The target was the iron donor protein CyaY from Rhodospirillales.

Target sequence: MAQDDTDFRNRAEHCLAFWLDVFEESEGFDELELIDGVLQAETEDGRTFVLNRHNPLRQVWLSSPVSGAHHYAFDGERDGWFSTRGGEAMTARLVADLAAVGIEVGENV

Starting minibinder sequence: NNYDEGSSPEDVERIRRLLLEMEEIVERYGSEELREVLEMIKKSPGLTVLEAEQSRELILDEAENQ

Predicted starting complex, target first:
């Protein structure tokens, strides 16, 4: 439905913009860009995170150089993005994987 | 087809081939649920190469787990 698509796009854009800001503030990335719903972040040692809007399934997808691929759907009751396999929160996965590559993010995540 | 908005001719052809691959996977190995997923992908306006590649991997993975 058109309203569902609009709600998804707004939430996904917010999510990507939020992580862009977090990644910028961390100063841990040599390359960082958000273009056409794809947030791509490369660490100084060449490891790449990709967080992208996946319109067909109304999801946000993470490709982590630490833990691989993850698929997140928005849960309105918990007001957040949660894995479609097992229910892990996107924030928990990203904080852990960023720490594993030596990047600390603020407590606002 | 909704998938070629703003795409180069090379991207359109890549997306077309990926959709054909997904159709073959679902026809050969899929379920009713997986067919529904594929139909959502096919209806998506402005499908990008990245989204199509991601969707093919999802379809393949789901078919193997059914």
């Amino acid at each position: 439905m058109a309203q569902d698509d609009t709600d998804f796009r707004n939430r996904a854009e917010h999510c990507l913009a939020f992580w862009l800001d977090v990644f910028e503030e961390s100063e841990g990335f040599d390359e960082l860009e958000l273009i056409d719903g794809v947030l791509q972040a490369e660490t100084e040692d060449g490891r790449t995170f990709v967080l992208n809007r996946h319109n067909p399934l109304r999801q946000v997808w993470l490709s982590s150089p630490v833990s691989g691929a993850h698929h997140y759907a928005f849960d309105g009751e918990r007001d957040g993005w949660f894995s479609t396999r097992g229910g892990e929160a996107m924030t928990a996965r990203l904080v852990a994987d960023l720490a594993a590559v030596g990047i600390e993010v603020g407590e606002n995540v | 087809n909704n998938y070629d908005e703003g795409s180069s001719p090379e991207d359109v052809e890549r997306i077309r081939r990926l959709l054909l691959e997904m159709e073959e996977i679902v026809e050969r190995y899929g379920s009713e649920e997986l067919r529904e997923v594929l139909e959502m992908i096919k209806k998506s306006p402005g499908l990008t190469v990245l989204e199509a590649e991601q969707s093919r991997e999802l379809i393949l993975d789901e078919a193997e787990n059914q």

Nothing here was measured in a lab; every structure and every effect on binding is a computed prediction.

## Round 1: Met40 to Leu

The sequence containing Met40 to Leu was predicted to bind about as tightly as the starting design. In the binder's second helix, methionine had only grazed the target's Pro56 and Arg58, and leucine grazed Pro56 alone. With so little contact, there was probably little to gain or lose. The starting design remained the template, the best design so far and the base for the next substitution.

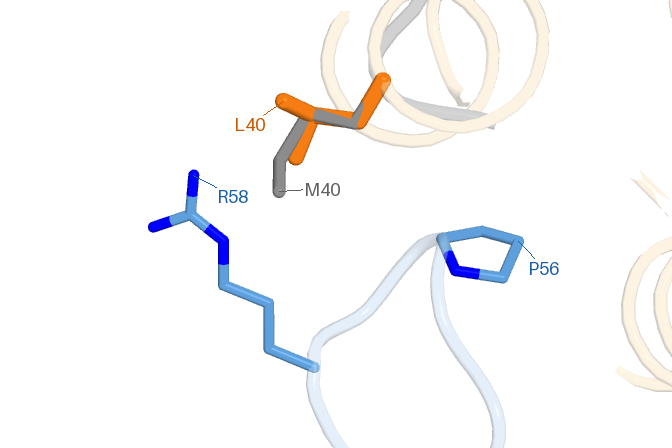
Met40 to Leu, with the old side chain in gray, the new one in orange, and the target's Pro56 and Arg58 in blue. Only one of the repeated predictions is pictured each time, with dashes for its possible hydrogen bonds; the discussion ignores those that don't recur across predictions.

## Round 2: Leu58 to Ile

With Leu58 to Ile, predicted binding came out weaker than for the template. Leucine, in the binder's third helix, had rested against the target's Trp61, whereas the variant could not be placed reliably. Isoleucine branches closer to the backbone, which may suit both the helix and the flat tryptophan ring less well. Leu58 stayed.

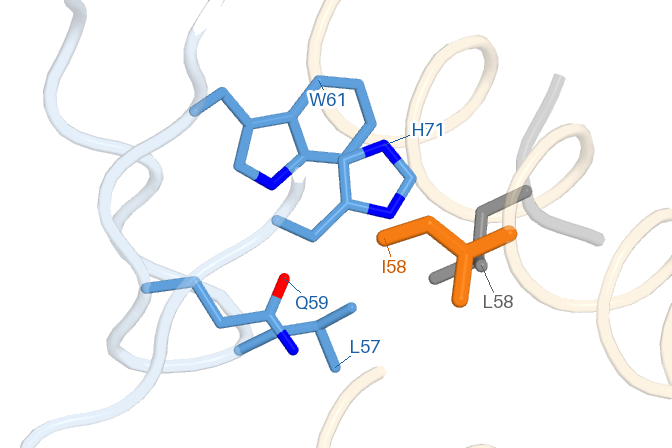
Leu58 to Ile, shown with the target's Leu57, Gln59, Trp61 and His71.

## Round 3: Ser44 to Glu

The prediction was that Ser44 to Glu strengthened binding. From the loop between the binder's second and third helices, serine had touched only the target's Pro56. Glutamate kept that contact and also lay against the neighboring Asn55, so its longer reach may explain the gain. This variant became the template.

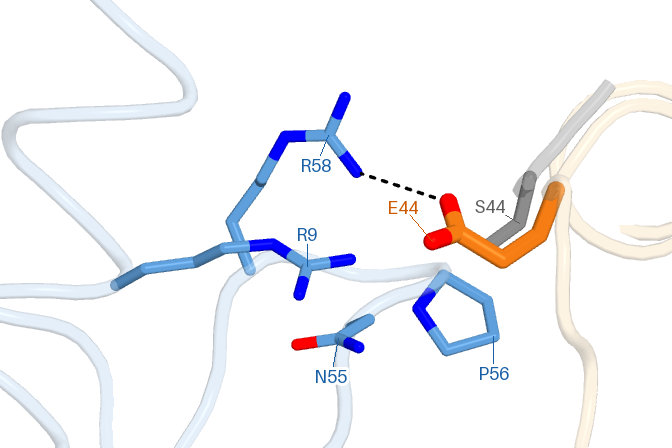
Ser44 to Glu, with the target's Arg9, Asn55, Pro56 and Arg58.

## Round 4: Leu50 to Ile

The design carrying Leu50 to Ile was predicted to bind far more loosely than the template. Leu50, in the binder's third helix, had nestled against the target's Val38 and Asn52, and with isoleucine no dependable binding arrangement emerged. The side chains are equal in size and similarly greasy, which points to shape as the problem. Leucine was kept.

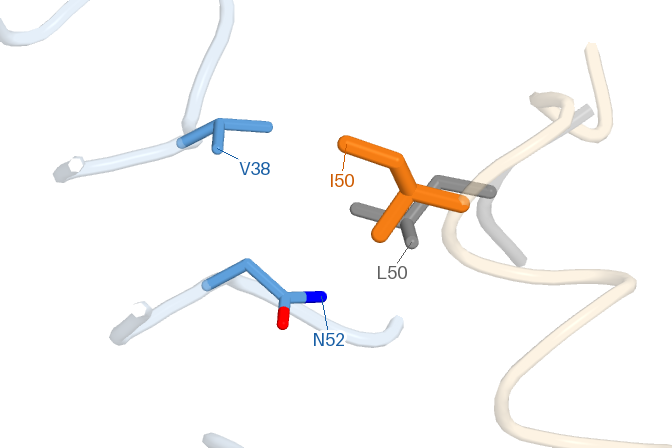
Leu50 to Ile, beside the target's Val38 and Asn52.

## Round 5: Leu50 to Arg

With Leu50 to Arg, computed binding fell below that of the template, which stayed as it was. Arginine met the target's Val38 and Asn52 just as leucine had, so the contacts alone did not explain the loss. Its hydrocarbon stem may have partly stood in for leucine, while its charged tip was less suited to the area around a valine.

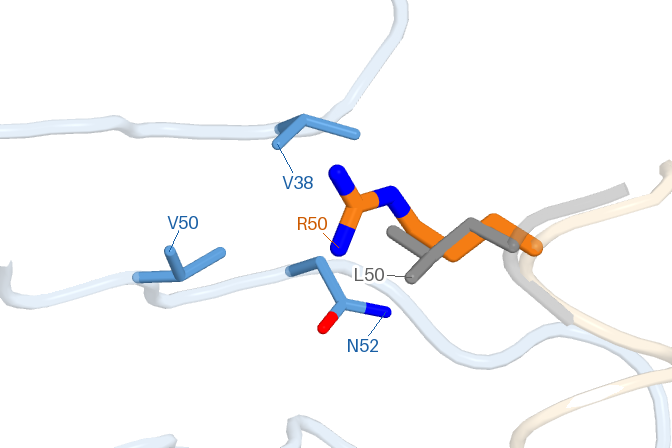
Leu50 to Arg, with the target's Val38, Val50 and Asn52.

## Round 6: Leu50 to Glu

The modelling suggested that Leu50 to Glu weakened binding greatly. Leucine's contacts with the target's Val38 and Asn52 gave way to a complex too uncertain to interpret. Glutamate has a shorter nonpolar stem than arginine and would plausibly hold its charge closer to the valine, where shedding water would be costly. The substitution was dropped.

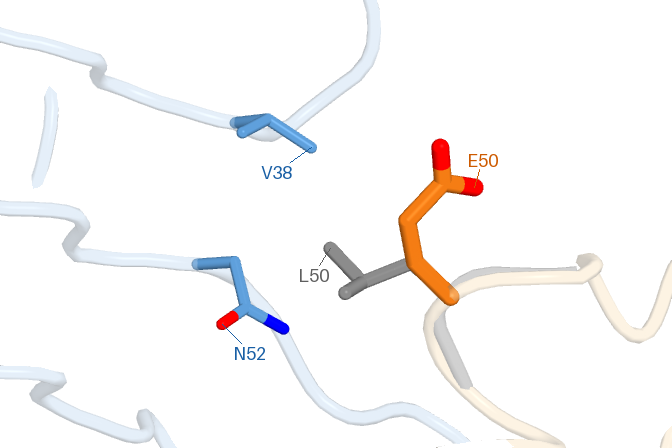
Leu50 to Glu, laid onto the earlier design's pose beside the target's Val38 and Asn52.

## Round 7: Leu58 to Ala

The sequence containing Leu58 to Ala was expected to bind more loosely than the template. Alanine still touched the target's Trp61, and the backbone of binder Glu51 gained a hydrogen bond to target His54, but binder Leu50 lost contact with target Val38. A methyl group probably covered too little of the tryptophan, though the shifts elsewhere may also have mattered. The template kept leucine.

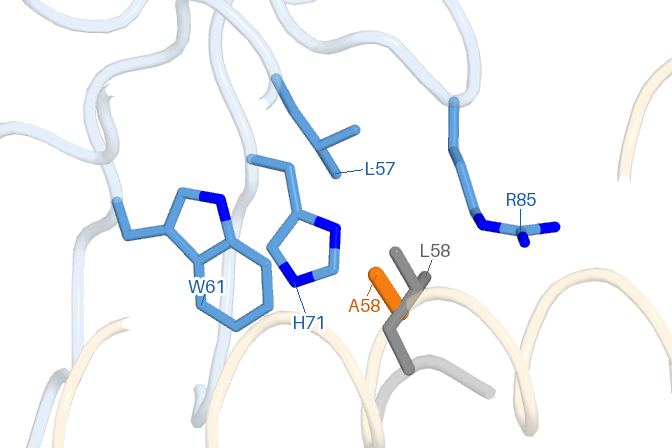
Leu58 to Ala, with the target's Leu57, Trp61, His71 and Arg85.

## Round 8: Gln54 to Ile

With Gln54 to Ile, modelled binding came out far weaker than for the template. From the binder's third helix, glutamine had hydrogen-bonded to the target's Asn52 and His54 while leaning on its Trp61. The variant had no trustworthy position on the target. Isoleucine's side chain cannot form hydrogen bonds, a likely reason for the loss, and Gln54 was retained.

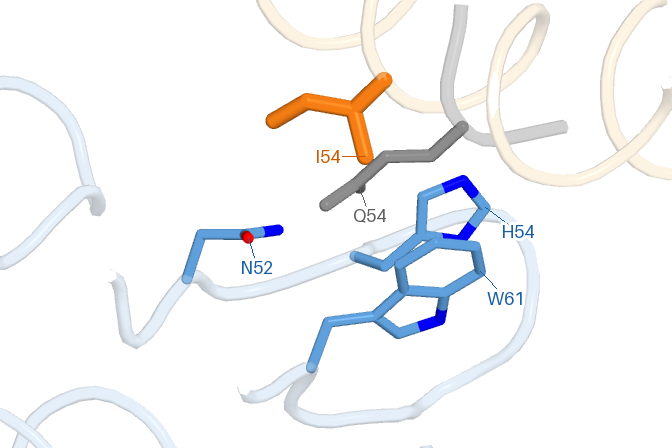
Gln54 to Ile, with the target's Asn52, His54 and Trp61.

## Round 9: Ile41 to Val

By the prediction, Ile41 to Val tightened binding. Isoleucine, in the binder's second helix, had pressed against the target's Pro56, while valine, a carbon smaller, only brushed it. Lighter contact does not readily explain a gain, although a smaller residue may have let its neighbors settle better. Val41 joined Glu44 in the template.

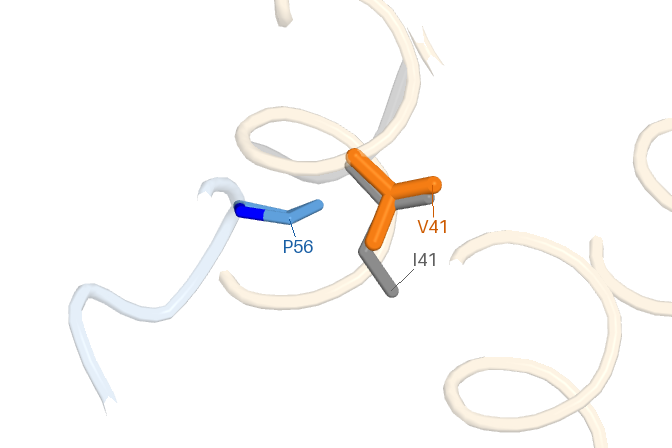
Ile41 to Val, next to the target's Pro56.

## Round 10: Glu51 to Asn

The design with Glu51 to Asn was predicted to bind more tightly than the template. Glutamate, in the binder's third helix, had hydrogen-bonded to the target's Asn55, including its backbone, and touched its Pro56. Asparagine bonded to the target backbone at both Arg53 and Asn55 and sat against His54 and Pro56 in the same stretch.

An amide can donate as well as accept hydrogen bonds, whereas a carboxylate only accepts them, so the short, neutral side chain was probably a better match for this backbone. Asn51 was carried forward.

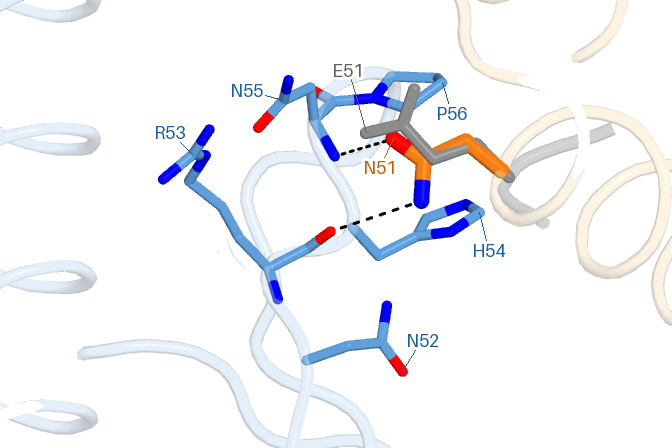
Glu51 to Asn, along the target's stretch from Asn52 to Pro56.

## Round 11: Gln54 to Val

With Gln54 to Val, predicted binding dropped far below that of the new template. Glutamine had still been bonding to the target's Asn52 and His54 and touching its Trp61, but the valine variant found no convincing placement. Short and nonpolar, valine presumably lacked both the reach and the chemistry for that role. It was not kept.

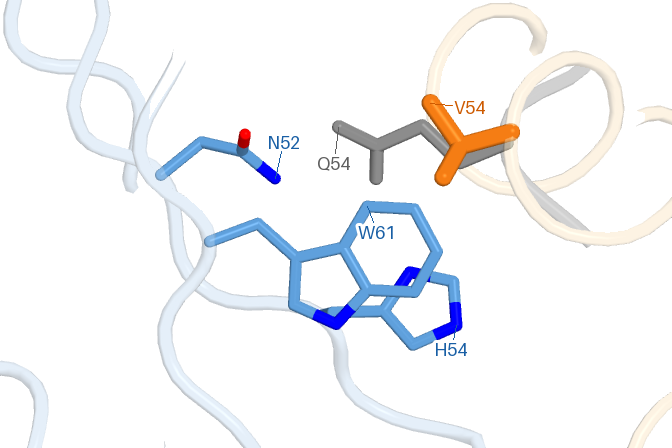
Gln54 to Val, overlaid on the earlier design's pose with the target's Asn52, His54 and Trp61.

## Round 12: Leu58 to Phe

The calculation indicated that Leu58 to Phe weakened binding. Where leucine had touched only the target's Trp61, phenylalanine also reached its Leu57 and His71, and binder Val37 picked up a contact with target Leu57. These extra contacts did not account for the result. Perhaps the rigid ring fitted awkwardly; like isoleucine and alanine, it failed to displace leucine from the template.

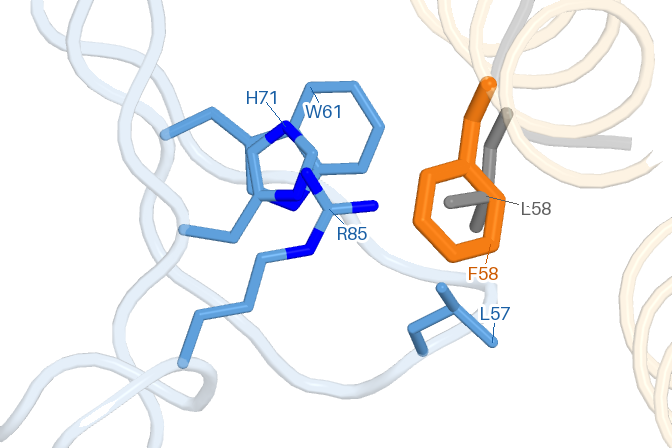
Leu58 to Phe, with the target's Leu57, Trp61, His71 and Arg85.

## Round 13: Gln54 to His

The sequence containing Gln54 to His was computed to bind much more loosely than the template. Its position was too uncertain to say whether any of glutamine's contacts with the target's Asn52, His54 and Trp61 survived. Histidine can form hydrogen bonds, so polarity alone was apparently not enough, and glutamine's reach and flexibility probably mattered too. The template was unchanged.

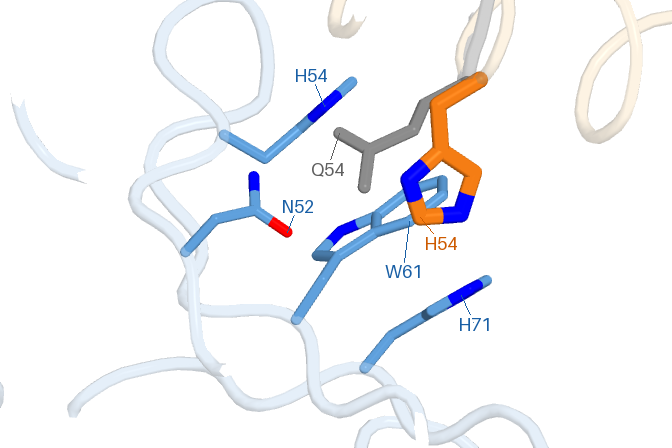
Gln54 to His, laid onto the earlier design's pose with the target's Asn52, His54, Trp61 and His71.

## Round 14: Glu62 to Trp

With Glu62 to Trp, predicted binding came out far weaker than for the template. Glutamate, toward the end of the binder's third helix, had formed a salt bridge with Arg85 in a target loop. Tryptophan merely skimmed that arginine. Trading a charge pair for a bulky ring with little to rest on was the likely cost, and Glu62 stayed.

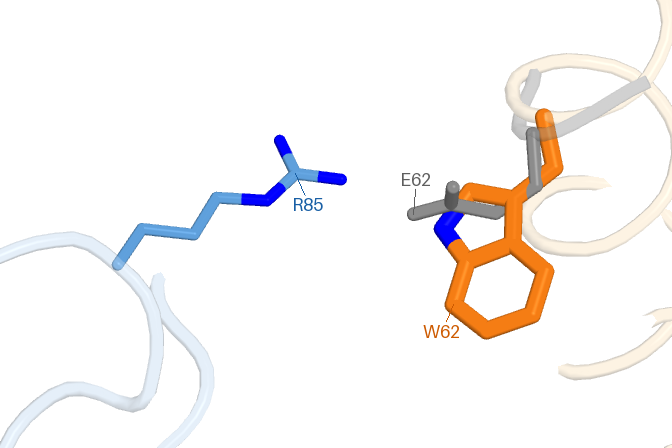
Glu62 to Trp, beside the target's Arg85.

## Round 15: Glu44 to Lys

The modelled effect of Glu44 to Lys was a large loss of binding. In the current template, this loop glutamate formed a salt bridge with the target's Arg9 as well as touching its Asn55 and Pro56. The lysine variant yielded no reliable complex. Reversing the charge plausibly turned attraction to the arginine into repulsion, and the template kept glutamate.

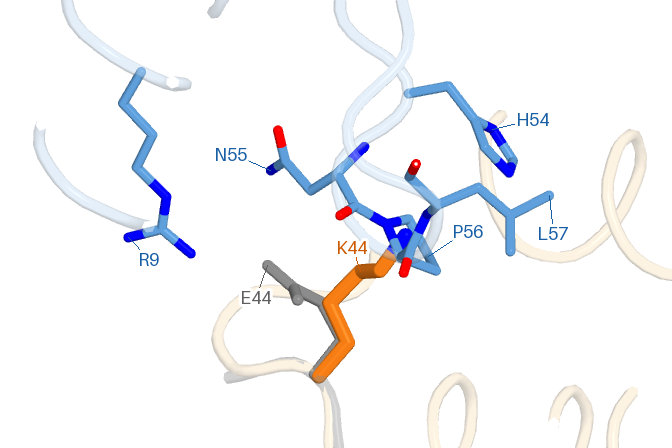
Glu44 to Lys, overlaid on the earlier design's pose with the target's Arg9, His54, Asn55, Pro56 and Leu57.

## Round 16: Gln54 to Tyr

The design carrying Gln54 to Tyr was expected to hold the target far more loosely than the template did. Glutamine had fitted among the target's Asn52, His54 and Trp61, whereas this variant could not be positioned with confidence. Tyrosine's hydroxyl sits at the end of a large, stiff ring and probably could not reproduce the amide's hydrogen bonds. The substitution was set aside.

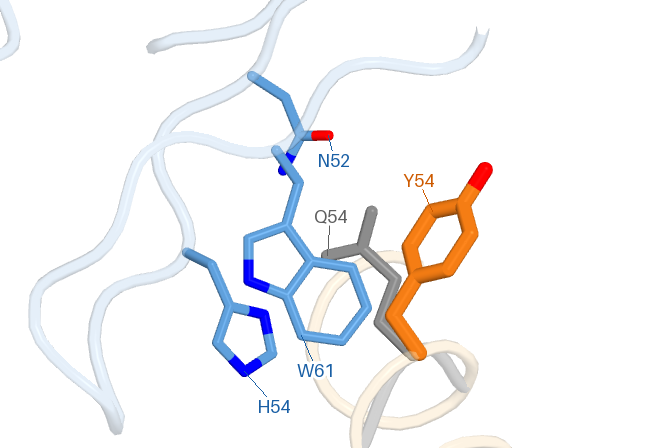
Gln54 to Tyr, laid onto the earlier design's pose with the target's Asn52, His54 and Trp61.

## Round 17: Gln54 to Ile

With Gln54 to Ile, now tried alongside Val41 and Asn51, computed binding again came out far weaker than for the template. In place of glutamine's bonds to the target's Asn52 and His54 and its contact with target Trp61, there was no clear binding arrangement. The intervening substitutions had apparently not relieved the need for glutamine, which remained.

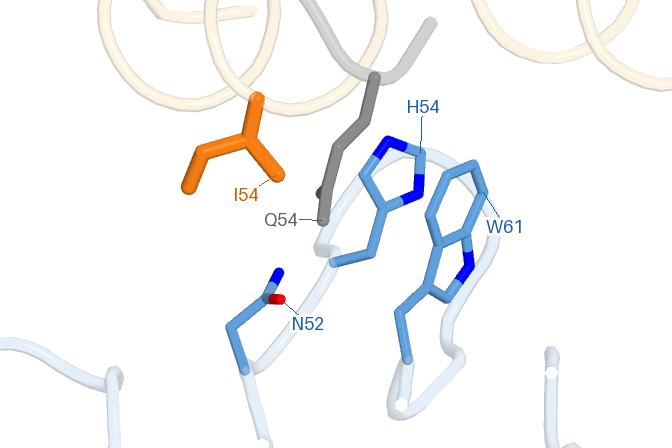
Gln54 to Ile, shown among the target's Asn52, His54 and Trp61.

## Round 18: Val41 to Tyr

The prediction was that Val41 to Tyr weakened binding sharply. Valine by now rested against the target's Pro56. Tyrosine spread over the target's His54, Pro56 and Leu57 and hydrogen-bonded to the histidine, so lost contacts were not the explanation. Since valine had also outdone isoleucine, crowding by larger side chains is a reasonable inference. Val41 was kept.

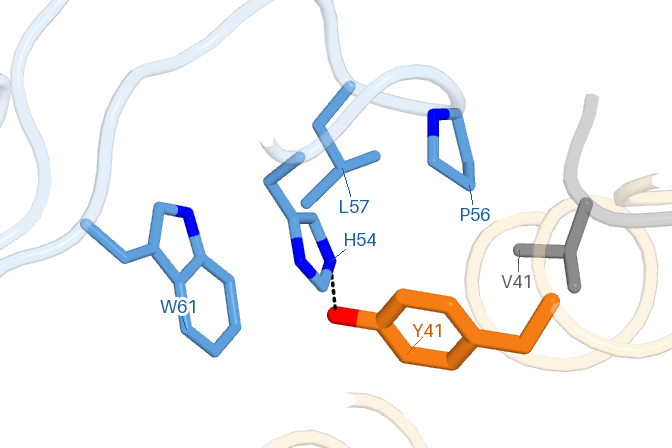
Val41 to Tyr, with the target's His54, Pro56, Leu57 and Trp61.

## Round 19: Asn51 to Met

The sequence containing Asn51 to Met was predicted to bind far more loosely than the template. Methionine lay against the target's Asn55 and Pro56, but gave up asparagine's contact with target His54 and its hydrogen bonds to the target backbone at Arg53 and Asn55. Binder Glu44 gained a hydrogen bond to target Asn55, which apparently did not compensate. Asn51 stayed.

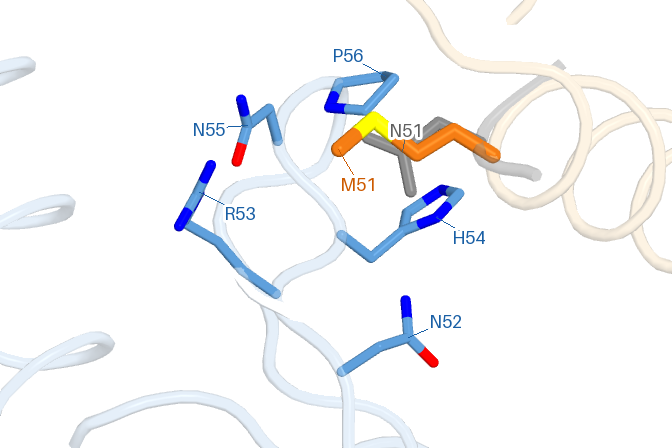
Asn51 to Met, along the target's stretch from Asn52 to Pro56.

## What the predictions favor

The best design combined Ser44 to Glu, Ile41 to Val and Glu51 to Asn. Its interface was modelled with confidence, and it was predicted to bind far more strongly than the starting design.

Final sequence: NNYDEGSSPEDVERIRRLLLEMEEIVERYGSEELREVLEMVKKEPGLTVLNAEQSRELILDEAENQ

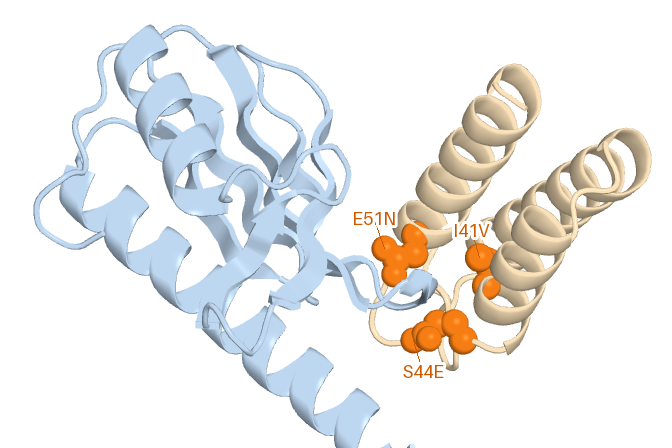
The whole final complex, with the target in pale blue, the binder in pale orange and the side chains that differ from the start as orange spheres.

Against this face of CyaY, the predictions favor a binder helix with amides at the center and leucines on either side. Binder Asn51 bonded to the target backbone at Arg53 and Asn55, and binder Gln54 to the target's Asn52 and His54; every replacement tried for that glutamine was heavily penalized. Binder Leu50 covered the target's Val38 and Asn52, and binder Leu58 its Trp61.

Around that core, they favor acidic residues facing the target's arginines: binder Glu44 opposite Arg9, and binder Glu62 opposite Arg85. A small nonpolar residue, valine, did best at binder position 41, beside target Pro56. In the final complex, binder Asp61 also paired with target Arg85 but was never varied, and binder Met40 touched target Leu57, though leucine had served about equally there in the starting design.

The predictions argue against charges or isoleucine at binder position 50, a smaller, larger or differently branched residue at 58, giving up the amide at 51 or 54, a positive charge at 44, and a bulky ring at 41 or 62. Aromatic residues at 41 and 58 touched more of the target yet lowered predicted binding, which suggests that shape and well-placed polar groups matter more here than added contact.